Client: The target is cytidine deaminase from Haliscomenobacter.
Target sequence: MVELKLQVEYCCYASTTELPLEYVALLDCAKKALAKSYSPYSGFKVGAAILLEDGTLVQGANQENASYPLCLCAERNALAVANIQHPQQKIKAMAVVAEKDDIFVSPCGACRQVIWENEQRNHAPILMLIQGPKGSVYSFKSIGDLLPFGFSGADLL
Starting binder, 92 residues, the first reference: GNRIIFRRGDIELIYDRRDDRLFFRRDDRRRFVEARLIDREDFPDRTTFSYFLRDGRDEYIFDLAVRGDRAVVTEIYRNGEPIGLFTPVEVQ

In silico complex, binder last:
């Protein structure tokens, strides 16, 4: 038996004053997407924005359904739109924010798997910028840092 | 340098840090046209500017974020349609 360890490296920015301006803009784009949330059941609004390599911004916002398994997270619908509207573009980064400002906006496990799949088709990591509490921002170089041993299509082929 | 240059597609912009003026041209025209500053807002982490320009039949809104010697075009609208975020290609 061999016991192994996995470490996750990430950055926490105390405020947006420490972030490059393009990522401040991406977070602001995600915040503007909050107005596009459909969240009558939970009242929990989530916004997302994707930055493509050519500078194109794509928004997403959570879309709830009375049948909760049918809810779509902001990240998922942003990725779907990006892939449909811009199928030849690589994704540089994704920002995720919530209207509630005192939490780390943790993607659920399903959303982490969706983003992971998109990293595989992207052939490059997607920088994740996730809202934290009290104006903080968390940066992960890949969603793989939030989904160790993520399920890949290569495992099926 | 004091001039930050952005290019994408048919659009070229020059932002002058000295006086916050924005100059525009497209389609490799020889002359730049100045866009009119219509809004400024100061934040703890940057200053934002919005500029307006009518160029022939097209109307543009340019949104910039500036911090010190750095700038980003956060959005360009052409006739109300967003074009995207531009990072600098050159500083002069």
């Amino acid at each position: 038996m061999v016991e192994l360890k996995l470490q996750v490296e990430y950055c926490c920015y105390a405020s947006t004053t420490e972030l490059p301006l393009e990522y401040v803009a991406l977070l602001d784009c995600a915040k503007k997407a909050l107005a596009k949330s459909y969240s009558p059941y939970s009242g929990f609004k989530v916004g997302a924005a994707i930055l493509l390599e050519d500078g194109t911004l794509v928004q997403g916002a959570n879309q709830e359904n009375a049948s909760y398994p049918l809810c779509l997270c902001a990240e998922r619908n942003a990725l779907a739109v990006a892939n449909i509207q811009h199928p030849q573009q690589k994704i540089k980064a994704m920002a995720v924010v919530a209207e509630k400002d005192d939490i780390f906006v943790s993607p659920c496990g399903a959303c982490r798997q969706v983003i992971w799949e998109n990293e595989q088709r992207n052939h490059a990591p997607i920088l994740m910028l996730i809202q934290g509490p009290k104006g903080s921002v968390y940066s992960f170089k890949s969603i793989g840092d939030l989904l160790p041993f993520g399920f890949s299509g290569a495992d099926l082929l | 340098g004091n001039r930050i240059i952005f290019r994408r597609g048919d659009i070229e912009l020059i932002y002058d840090r000295r006086d916050d003026r924005l100059f525009f041209r497209r389609d490799d025209r020889r002359r730049f046209v100045e866009a009119r500053l219509i809004d400024r807002e100061d934040f703890p982490d940057r200053t934002t500017f919005s500029y307006f320009l009518r160029d022939g039949r097209d109307e543009y809104i340019f949104d910039l974020a500036v911090r010190g010697d750095r700038a980003v075009v956060t959005e360009i609208y052409r006739n109300g349609e967003p074009i995207g975020l531009f990072t600098p290609v050159e500083v002069q």
Structures and outcomes alike are a prediction model's view of the interface, not laboratory results.

Client: In the reference, binder Arg8, on the first strand, forms a salt bridge with target Asp54 and hydrogen-bonds to that residue's backbone and to Thr56. Binder Asp45, in a loop, hydrogen-bonds to target Thr16 and also touches Thr17. Is R8Q/D45F predicted to bring about stronger binding than that of the reference?

Consultant: No; predicted binding weakens greatly, and the reference stays as it is. The model settles on no dependable placement for the mutant, so no new contacts can be read. Gln has no charge to pair with Asp54, and Phe cannot hydrogen-bond through its side chain to Thr16. Either loss may contribute, but the pair doesn't separate them.

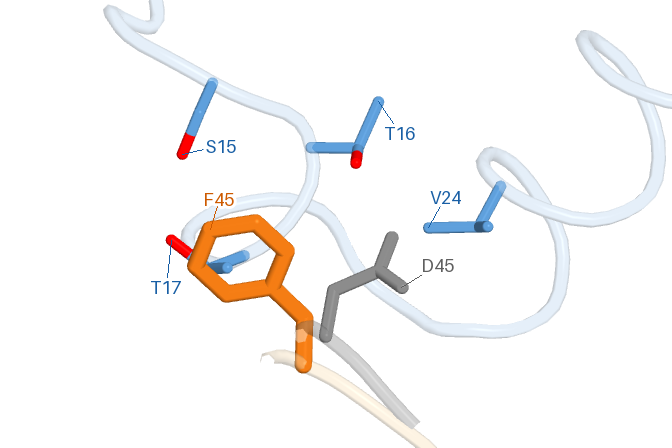
D45F, with the new side chain in orange, the old one in gray and target residues including Thr16 and Thr17 in blue, laid onto the earlier design's pose. In every panel, a dashed line is a polar contact in that particular model; the description keeps to bonds found in a majority of the models.

Client: Now take A65Y/E81D. Binder Ala65, on strand 6, only grazes target Leu21, and Glu81, in a loop, has no lasting contact. Suppose both replacements were present. Would this binder become a poorer predicted binder of the target?

Consultant: No, a better one by prediction, so Tyr65 and Asp81 both enter the reference. Tyr65 now lies against target Leu21, Val24, Ala25 and Asp28, and hydrogen-bonds to Asp28. Asp81 still touches nothing steadily. Binder Arg67 gives up its hydrogen bond to the backbone of Thr16 and its contact with Thr17. The larger aromatic side chain probably helps by covering more of the helix, though the two replacements are not tested apart.

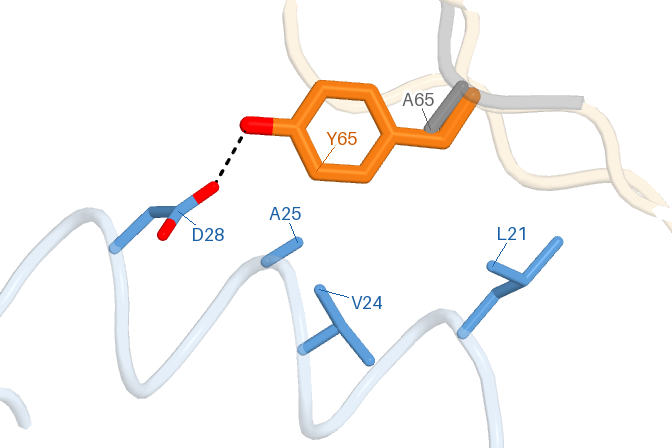
A65Y, shown with target Leu21, Val24, Ala25 and Asp28.

Client: Binder Arg67, on strand 6, has a side chain that hydrogen-bonds to the backbone of target Thr17 and Leu19 and rests on Leu21. Asp45 still holds Thr16. I would like to ask, if you don't mind, whether D45S/R67F is bad news for the predicted binding.

Consultant: Yes, it's very bad news by prediction, and neither replacement is kept. The mutant has no reliable modelled pose. Phe is greasy and cannot supply the hydrogen bonds Arg67 makes, which is a likely part of the loss. Ser is polar but shorter than Asp and uncharged; its share is unknown.

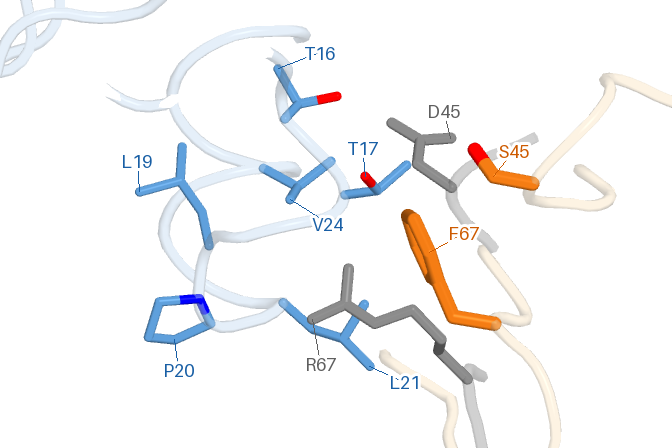
R67F and D45S, shown with target residues including Thr16, Thr17, Leu19 and Leu21.

Client: Could you kindly advise me whether R67I/A71V/L85D weakens or strengthens the predicted grip on the target? Arg67 has the contacts just described. Ala71, on strand 7, grazes target Leu21. Leu85, on strand 8, touches Glu22, while its backbone bonds to the backbone of Gly55.

Consultant: It weakens it, severely, in the model's view, so the reference is unchanged. The pose is too uncertain to assign contacts to Ile67, Val71 or Asp85. Asp would bring a negative charge to a place where a greasy side chain sits beside target Glu22, and that is a plausible cost. Ile also lacks the polar group of Arg. The three effects cannot be divided.

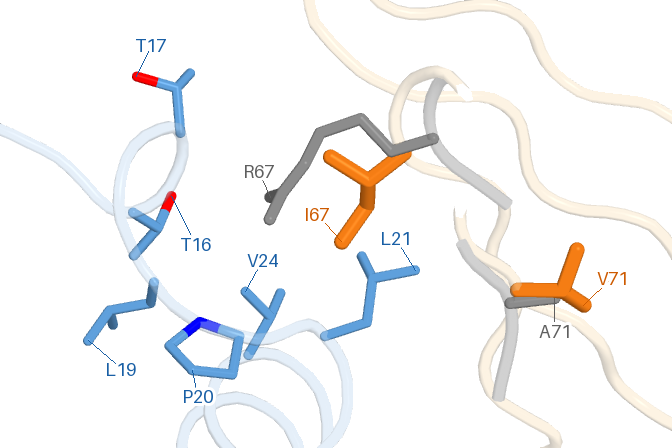
R67I and A71V, laid onto the earlier design's pose near target Thr17, Leu19 and Leu21.

Client: Consider position 67 by itself. Arg67 still bonds to the backbone of target Thr17 and Leu19 and rests on Leu21. Where does the R67W mutant land relative to the reference in the predictions?

Consultant: Far below it, and Arg67 remains. With nothing else changed, this predicted loss belongs to the one replacement. No trustworthy contacts are modelled for Trp67. Trp offers a broad ring but neither the positive charge nor the long, flexible chain of Arg, so it probably cannot replace those backbone hydrogen bonds.

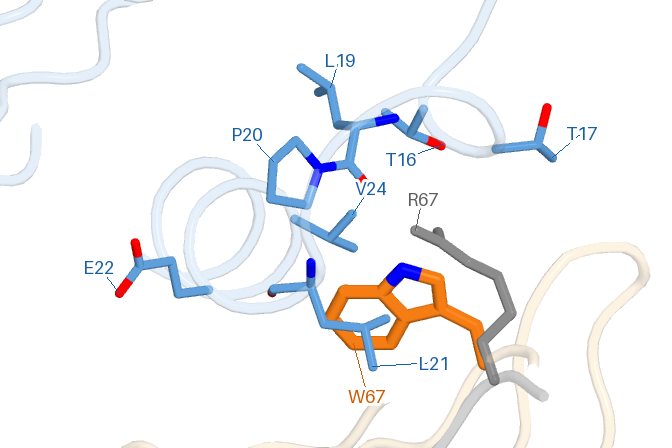
R67W, laid onto the earlier design's pose near target residues including Thr17, Leu19 and Leu21.

Client: What is the expected affinity change for the P44D/D45E/R46D mutant? Binder Pro44 grazes target Thr17, and its loop neighbour Asp45 holds Thr16. Arg46, on strand 5, lies against target Val24 and forms a salt bridge with Asp28.

Consultant: A large decrease is expected, and all three replacements are dropped. The mutant's placement is unresolved. At position 46, a positive side chain facing target Asp28 becomes a negative one, so attraction probably turns into repulsion. Glu45 keeps the charge of Asp but is longer. What it and Asp44 contribute remains open.

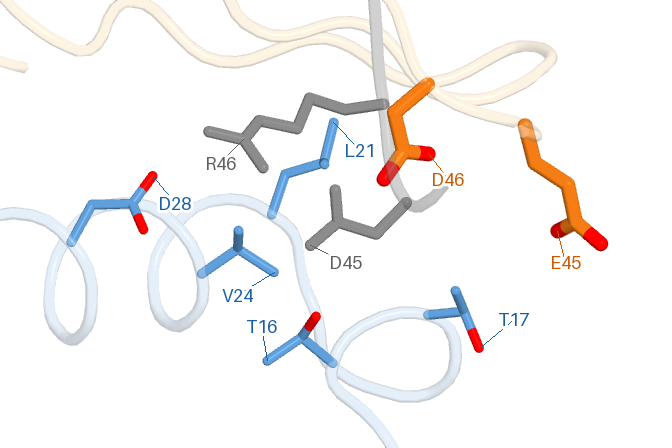
D45E and R46D, laid onto the earlier design's pose near target Thr16, Thr17, Val24 and Asp28.

Client: Next is P44Q/V72A/L85P. Pro44 grazes target Thr17; Val72, on strand 7, touches Leu21 and Glu22; and Leu85 touches Glu22 and pairs through its backbone with Gly55. Does this mutant bring about stronger predicted binding than the reference?

Consultant: No, predicted binding is much weaker, and the reference stands. None of the new residues has a dependable modelled contact. Proline has no backbone N–H to offer, so it may disturb the strand pairing with Gly55. Ala72 is also smaller than Val and covers less surface. The combination doesn't show which change matters most.

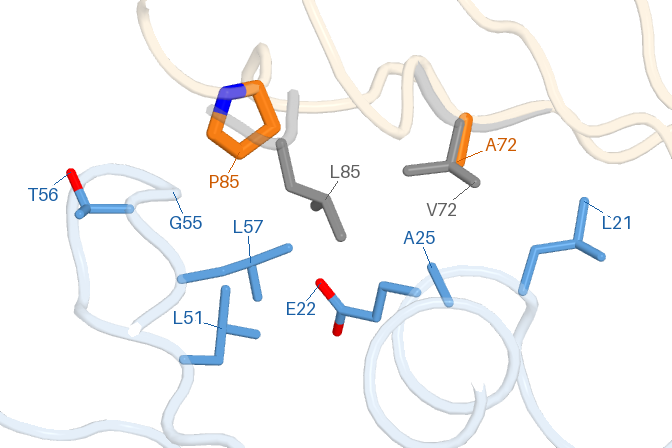
L85P and V72A, laid onto the earlier design's pose near target Leu21, Glu22 and Gly55.

Client: Suppose R8K/R67H/T87V were present. Arg8 pairs with target Asp54 and bonds to Thr56, Arg67 bonds to the backbone of Thr17 and Leu19, and Thr87, in a loop, touches Glu22. Would this be a poorer predicted binder?

Consultant: Yes, a far poorer one by prediction, and none of the three is carried forward. The modelled pose is again unreliable. Lys8 keeps a positive charge, so charge alone doesn't protect this mutant. His67 is shorter than Arg and may not reach the same backbone groups. Val87 loses a hydroxyl, with an effect that can't be isolated.

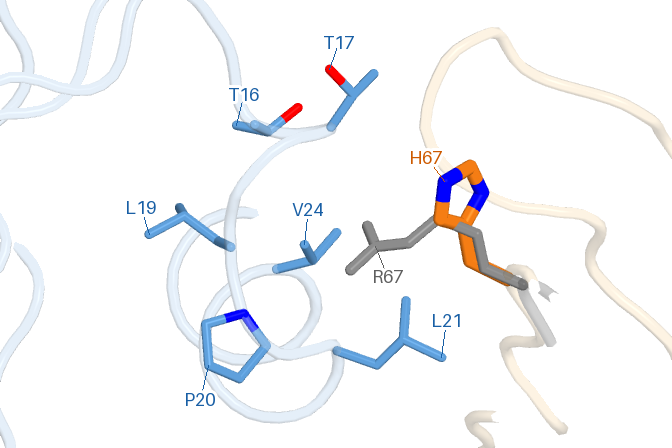
R67H, shown with target residues including Thr16, Thr17, Leu19 and Leu21.

Client: Tyr has a ring and also a hydroxyl. With Arg67 making the same backbone hydrogen bonds and resting on target Leu21, I would like to ask whether R67Y, alone, is bad news for the predicted binding.

Consultant: Yes, very bad news according to the model, so Arg67 is retained. Tyr67 has no confidently modelled contacts. Its hydroxyl can hydrogen-bond, but it sits on a rigid ring and carries no positive charge. That probably makes Tyr a poor substitute for Arg here.

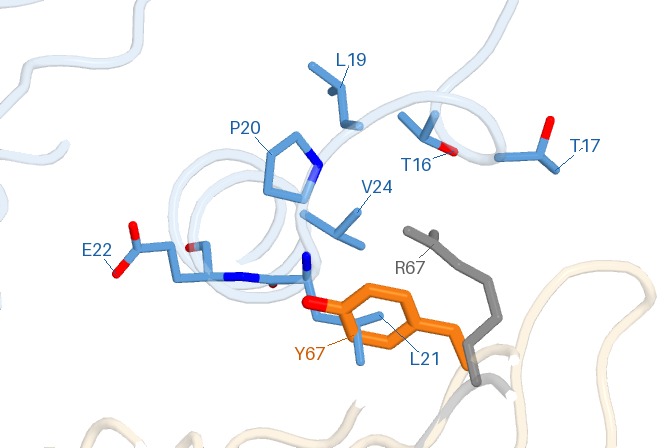
R67Y, laid onto the earlier design's pose near target residues including Thr17, Leu19 and Leu21.

Client: Could you advise me whether P44R/D45E/L85V weakens or strengthens the predicted grip? Pro44 grazes target Thr17, Asp45 bonds to Thr16, and Leu85 touches Glu22 and pairs with Gly55 through its backbone.

Consultant: It weakens it greatly, by prediction, and the reference doesn't change. The model gives no steady placement. Val85 remains greasy but is smaller than Leu, so it may fill the site less well. Arg44 and Glu45 change at the same time, so the loss cannot be assigned to position 85.

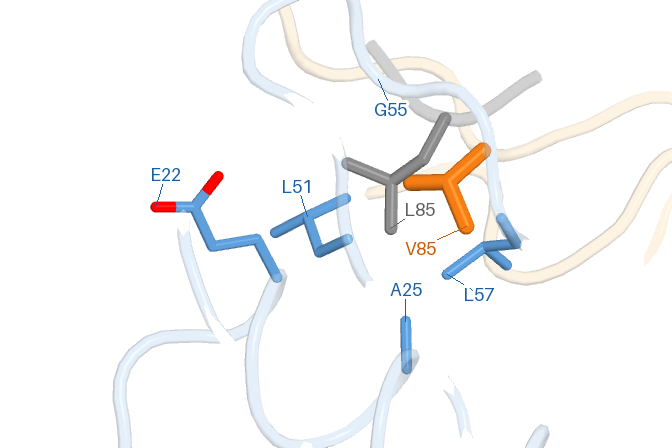
L85V, shown with target Glu22, Ala25, Leu51, Gly55 and Leu57.

Client: Where does V72A/L85K land relative to the reference in the predictions? Val72 touches target Leu21 and Glu22. Leu85 also touches Glu22, so Lys would bring a positive charge near a negative residue.

Consultant: Far below it, and both original residues stay. Despite that possible attraction, no dependable contact is modelled for Lys85 or Ala72. A charged side chain in place of a greasy one is a likely cost, and Ala72 also gives up some bulk. The two remain entangled.

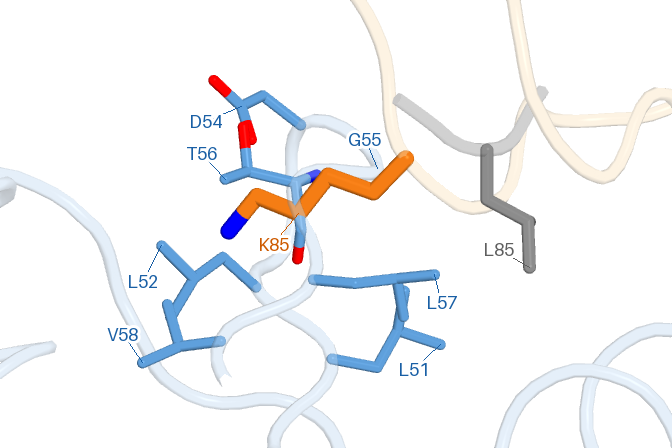
L85K, laid onto the earlier design's pose near target residues including Leu51, Gly55 and Leu57.

Client: What is the expected affinity change for R8N alone? Arg8 pairs with target Asp54, bonds to its backbone and to Thr56, and touches Gly55.

Consultant: A plain decrease is expected, so Arg8 stays. Asn8 has no lasting contact with the target. Binder Thr74 also loses target Ala25, while Leu85 and Thr87 lose Glu22. Asn is shorter and uncharged, so it cannot replace the pairing with Asp54. Whether that alone explains the drop, the contacts don't say.

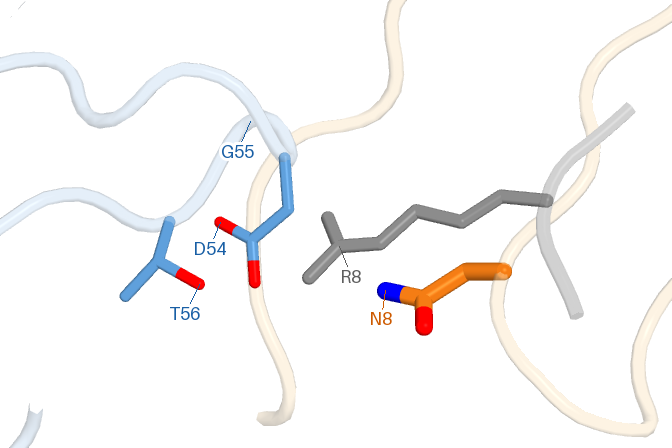
R8N, shown with target Asp54, Gly55 and Thr56.

Client: Does R8L/A71V/L85N bring about stronger predicted binding than the reference? Arg8 has its contacts with target Asp54, Gly55 and Thr56, Ala71 grazes Leu21, and Leu85 touches Glu22 and pairs with Gly55.

Consultant: No, the predicted binding is far weaker, and the reference is kept. No reliable contacts emerge for the new side chains. Asn85 puts a polar group where a greasy one sits, a plausible part of the loss. Leu8 also removes a charge, and Val71 adds a little bulk, so no single cause can be named.

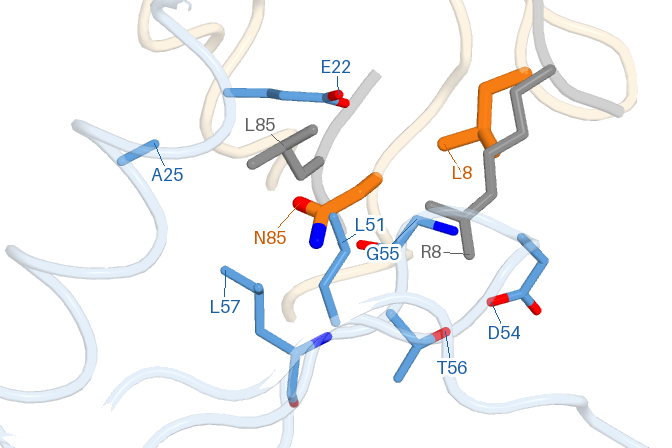
L85N and R8L, laid onto the earlier design's pose near target residues including Glu22, Asp54, Gly55 and Thr56.

Client: Suppose R46M were present by itself. Arg46 lies against target Val24 and forms a salt bridge with Asp28, which Met cannot do. Would the binder become a poorer predicted one?

Consultant: No, a better one by prediction, and Met46 joins the reference. Met still rests on target Val24, but the salt bridge with Asp28 goes. Elsewhere, binder Asp63 pairs with target Lys32, Asp81 pairs with Lys36, and Pro82 touches Cys29. Against that, Arg8 loses its salt bridge with Asp54, and Asp45 lets go of Thr16. The new charge pairs may outweigh the losses, but the contacts don't prove it.

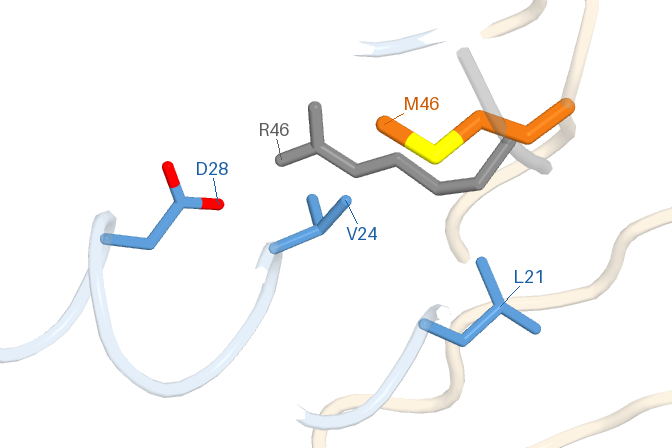
R46M, shown with target Leu21, Val24 and Asp28.

Client: Binder Pro82, in a loop, now touches target Cys29, Lys32 and Gln59. Leu85 touches Glu22, Leu51 and Leu57, and its backbone pairs with Gly55. Is P82V/L85R good or bad news for the predicted binding?

Consultant: Very bad news in the model, so neither replacement is adopted. The mutant has no well-defined pose. Arg85 places a charge among greasy target residues such as Leu51 and Leu57, which is probably unfavorable. Val82 is changed at the same time, and its own effect is unknown.

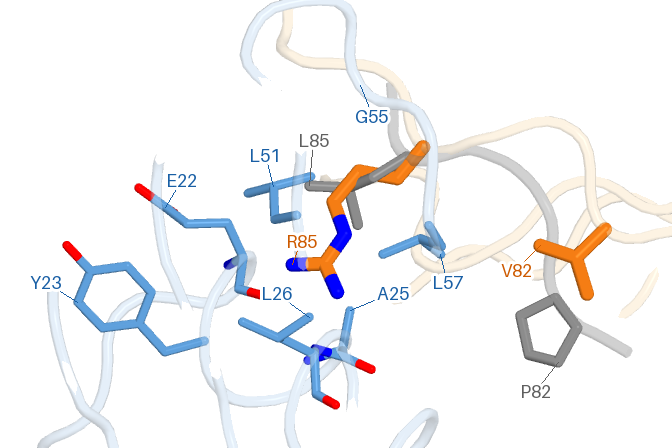
L85R and P82V, laid onto the earlier design's pose near target residues including Glu22, Leu51, Gly55 and Leu57.

Client: Could you tell me whether L85Y, alone, weakens or strengthens the predicted grip? Leu85 has the same contacts with target Glu22, Leu51, Leu57 and Gly55, and Tyr would add a ring and a hydroxyl.

Consultant: It weakens it greatly, by prediction, and Leu85 stays. Yet Tyr85 is modelled with all the old contacts, including the backbone pairing with Gly55, plus a hydrogen bond to Glu22. The contact list therefore doesn't explain the fall. Tyr's greater bulk may fit poorly, but that is only a possibility.

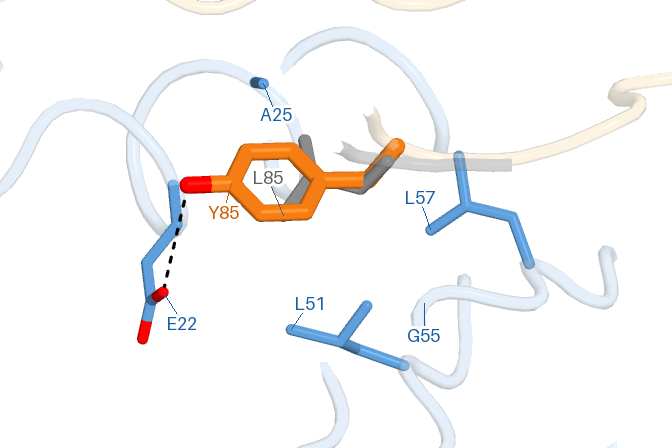
L85Y, shown with target Glu22, Ala25, Leu51, Gly55 and Leu57.

Client: Where does R8F/M46R/N79D land in the predictions? In the reference, Arg8 still bonds to the backbone of target Asp54 and to Thr56, Met46 rests on Val24, and Asn79, in a loop, has no steady contact.

Consultant: Far above the reference, by prediction, and all three replacements are carried forward. Arg46 again rests on target Val24 and pairs with Asp28. Asp45 regains its hydrogen bond to Thr16, and Leu85 adds Ala25. Phe8 and Asp79 have no lasting target contact. The restored charge pair is a plausible help, but the replacements come together and none can take the credit. Nor do the contacts show why losing Arg8's bonds is tolerated here.

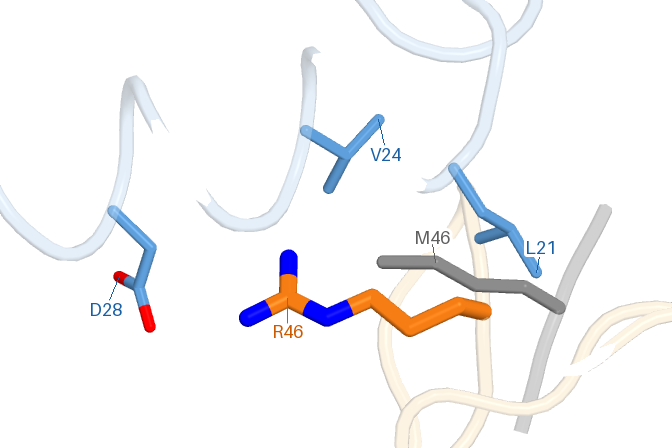
M46R, shown with target Leu21, Val24 and Asp28.

Client: What is the expected affinity change for R46E/Y65F? Arg46 touches target Val24 and pairs with Asp28. Tyr65 touches Ala25 and Asp28 and hydrogen-bonds to Asp28.

Consultant: A large decrease is expected, and the reference keeps Arg46 and Tyr65. Glu46 only brushes target Leu21 and Val24. Phe65 lies against Leu21, Ala25 and Asp28 but has no hydroxyl for the hydrogen bond. Binder Asp63 now sits near Asp28, a like charge. Arg67 gains Thr17 and Val73 gains Leu21, while Asp45 loses Thr16 and Val72 loses Leu21. Swapping a positive charge for a negative one near Asp28 is a likely cost, though the share due to Phe65 isn't separated.

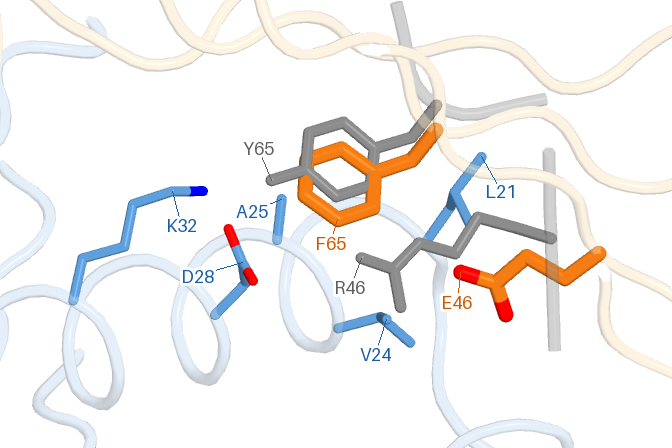
Y65F and R46E, shown with target Leu21, Val24, Ala25, Asp28 and Lys32.

Client: Which design is the best overall, and how does it differ from the start?

Consultant: It is the reference that carries R8F/A65Y/N79D/E81D relative to the starting binder, with Arg46 back in place. It is predicted to be far better than the start, with a confidently modelled interface.
Best design: GNRIIFRFGDIELIYDRRDDRLFFRRDDRRRFVEARLIDREDFPDRTTFSYFLRDGRDEYIFDLYVRGDRAVVTEIYRDGDPIGLFTPVEVQ

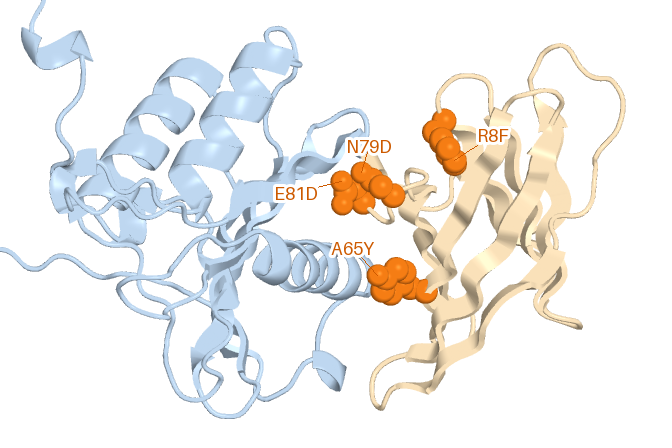
The whole final complex, with the target in pale blue, the binder in pale orange and the side chains that differ from the start as orange spheres.

Client: What, then, does this target want from a binder?

Consultant: The predictions favor keeping Arg67, whose side chain hydrogen-bonds to the backbone at target Thr16 and Leu19. Trp and Tyr each fail alone there, and Phe, Ile and His fail in combinations. They also favor Leu85, a greasy side chain of middling size between target Glu22, Ala25, Leu51 and Leu57. Tyr fails alone, while charged, polar, smaller or proline replacements fail only alongside other changes.

Facing target Val24 and Asp28, position 46 suits Arg, and Met is also tolerated; acidic residues are best avoided, though both were tried in company. Tyr65 suits the same helix, combining a ring with a hydroxyl that can reach Asp28. Acidic Asp63 and Asp81 match target Lys32 and Lys36.

Asp45 at Thr16, Val72 at Leu21 and Glu22, and Pro82 near Cys29 are sensible to keep, but no replacement there is tested alone. Position 8 is the least settled: Asn is predicted to hurt by itself, yet Phe sits in the best design without touching the target. A lost contact is therefore a warning, not a verdict.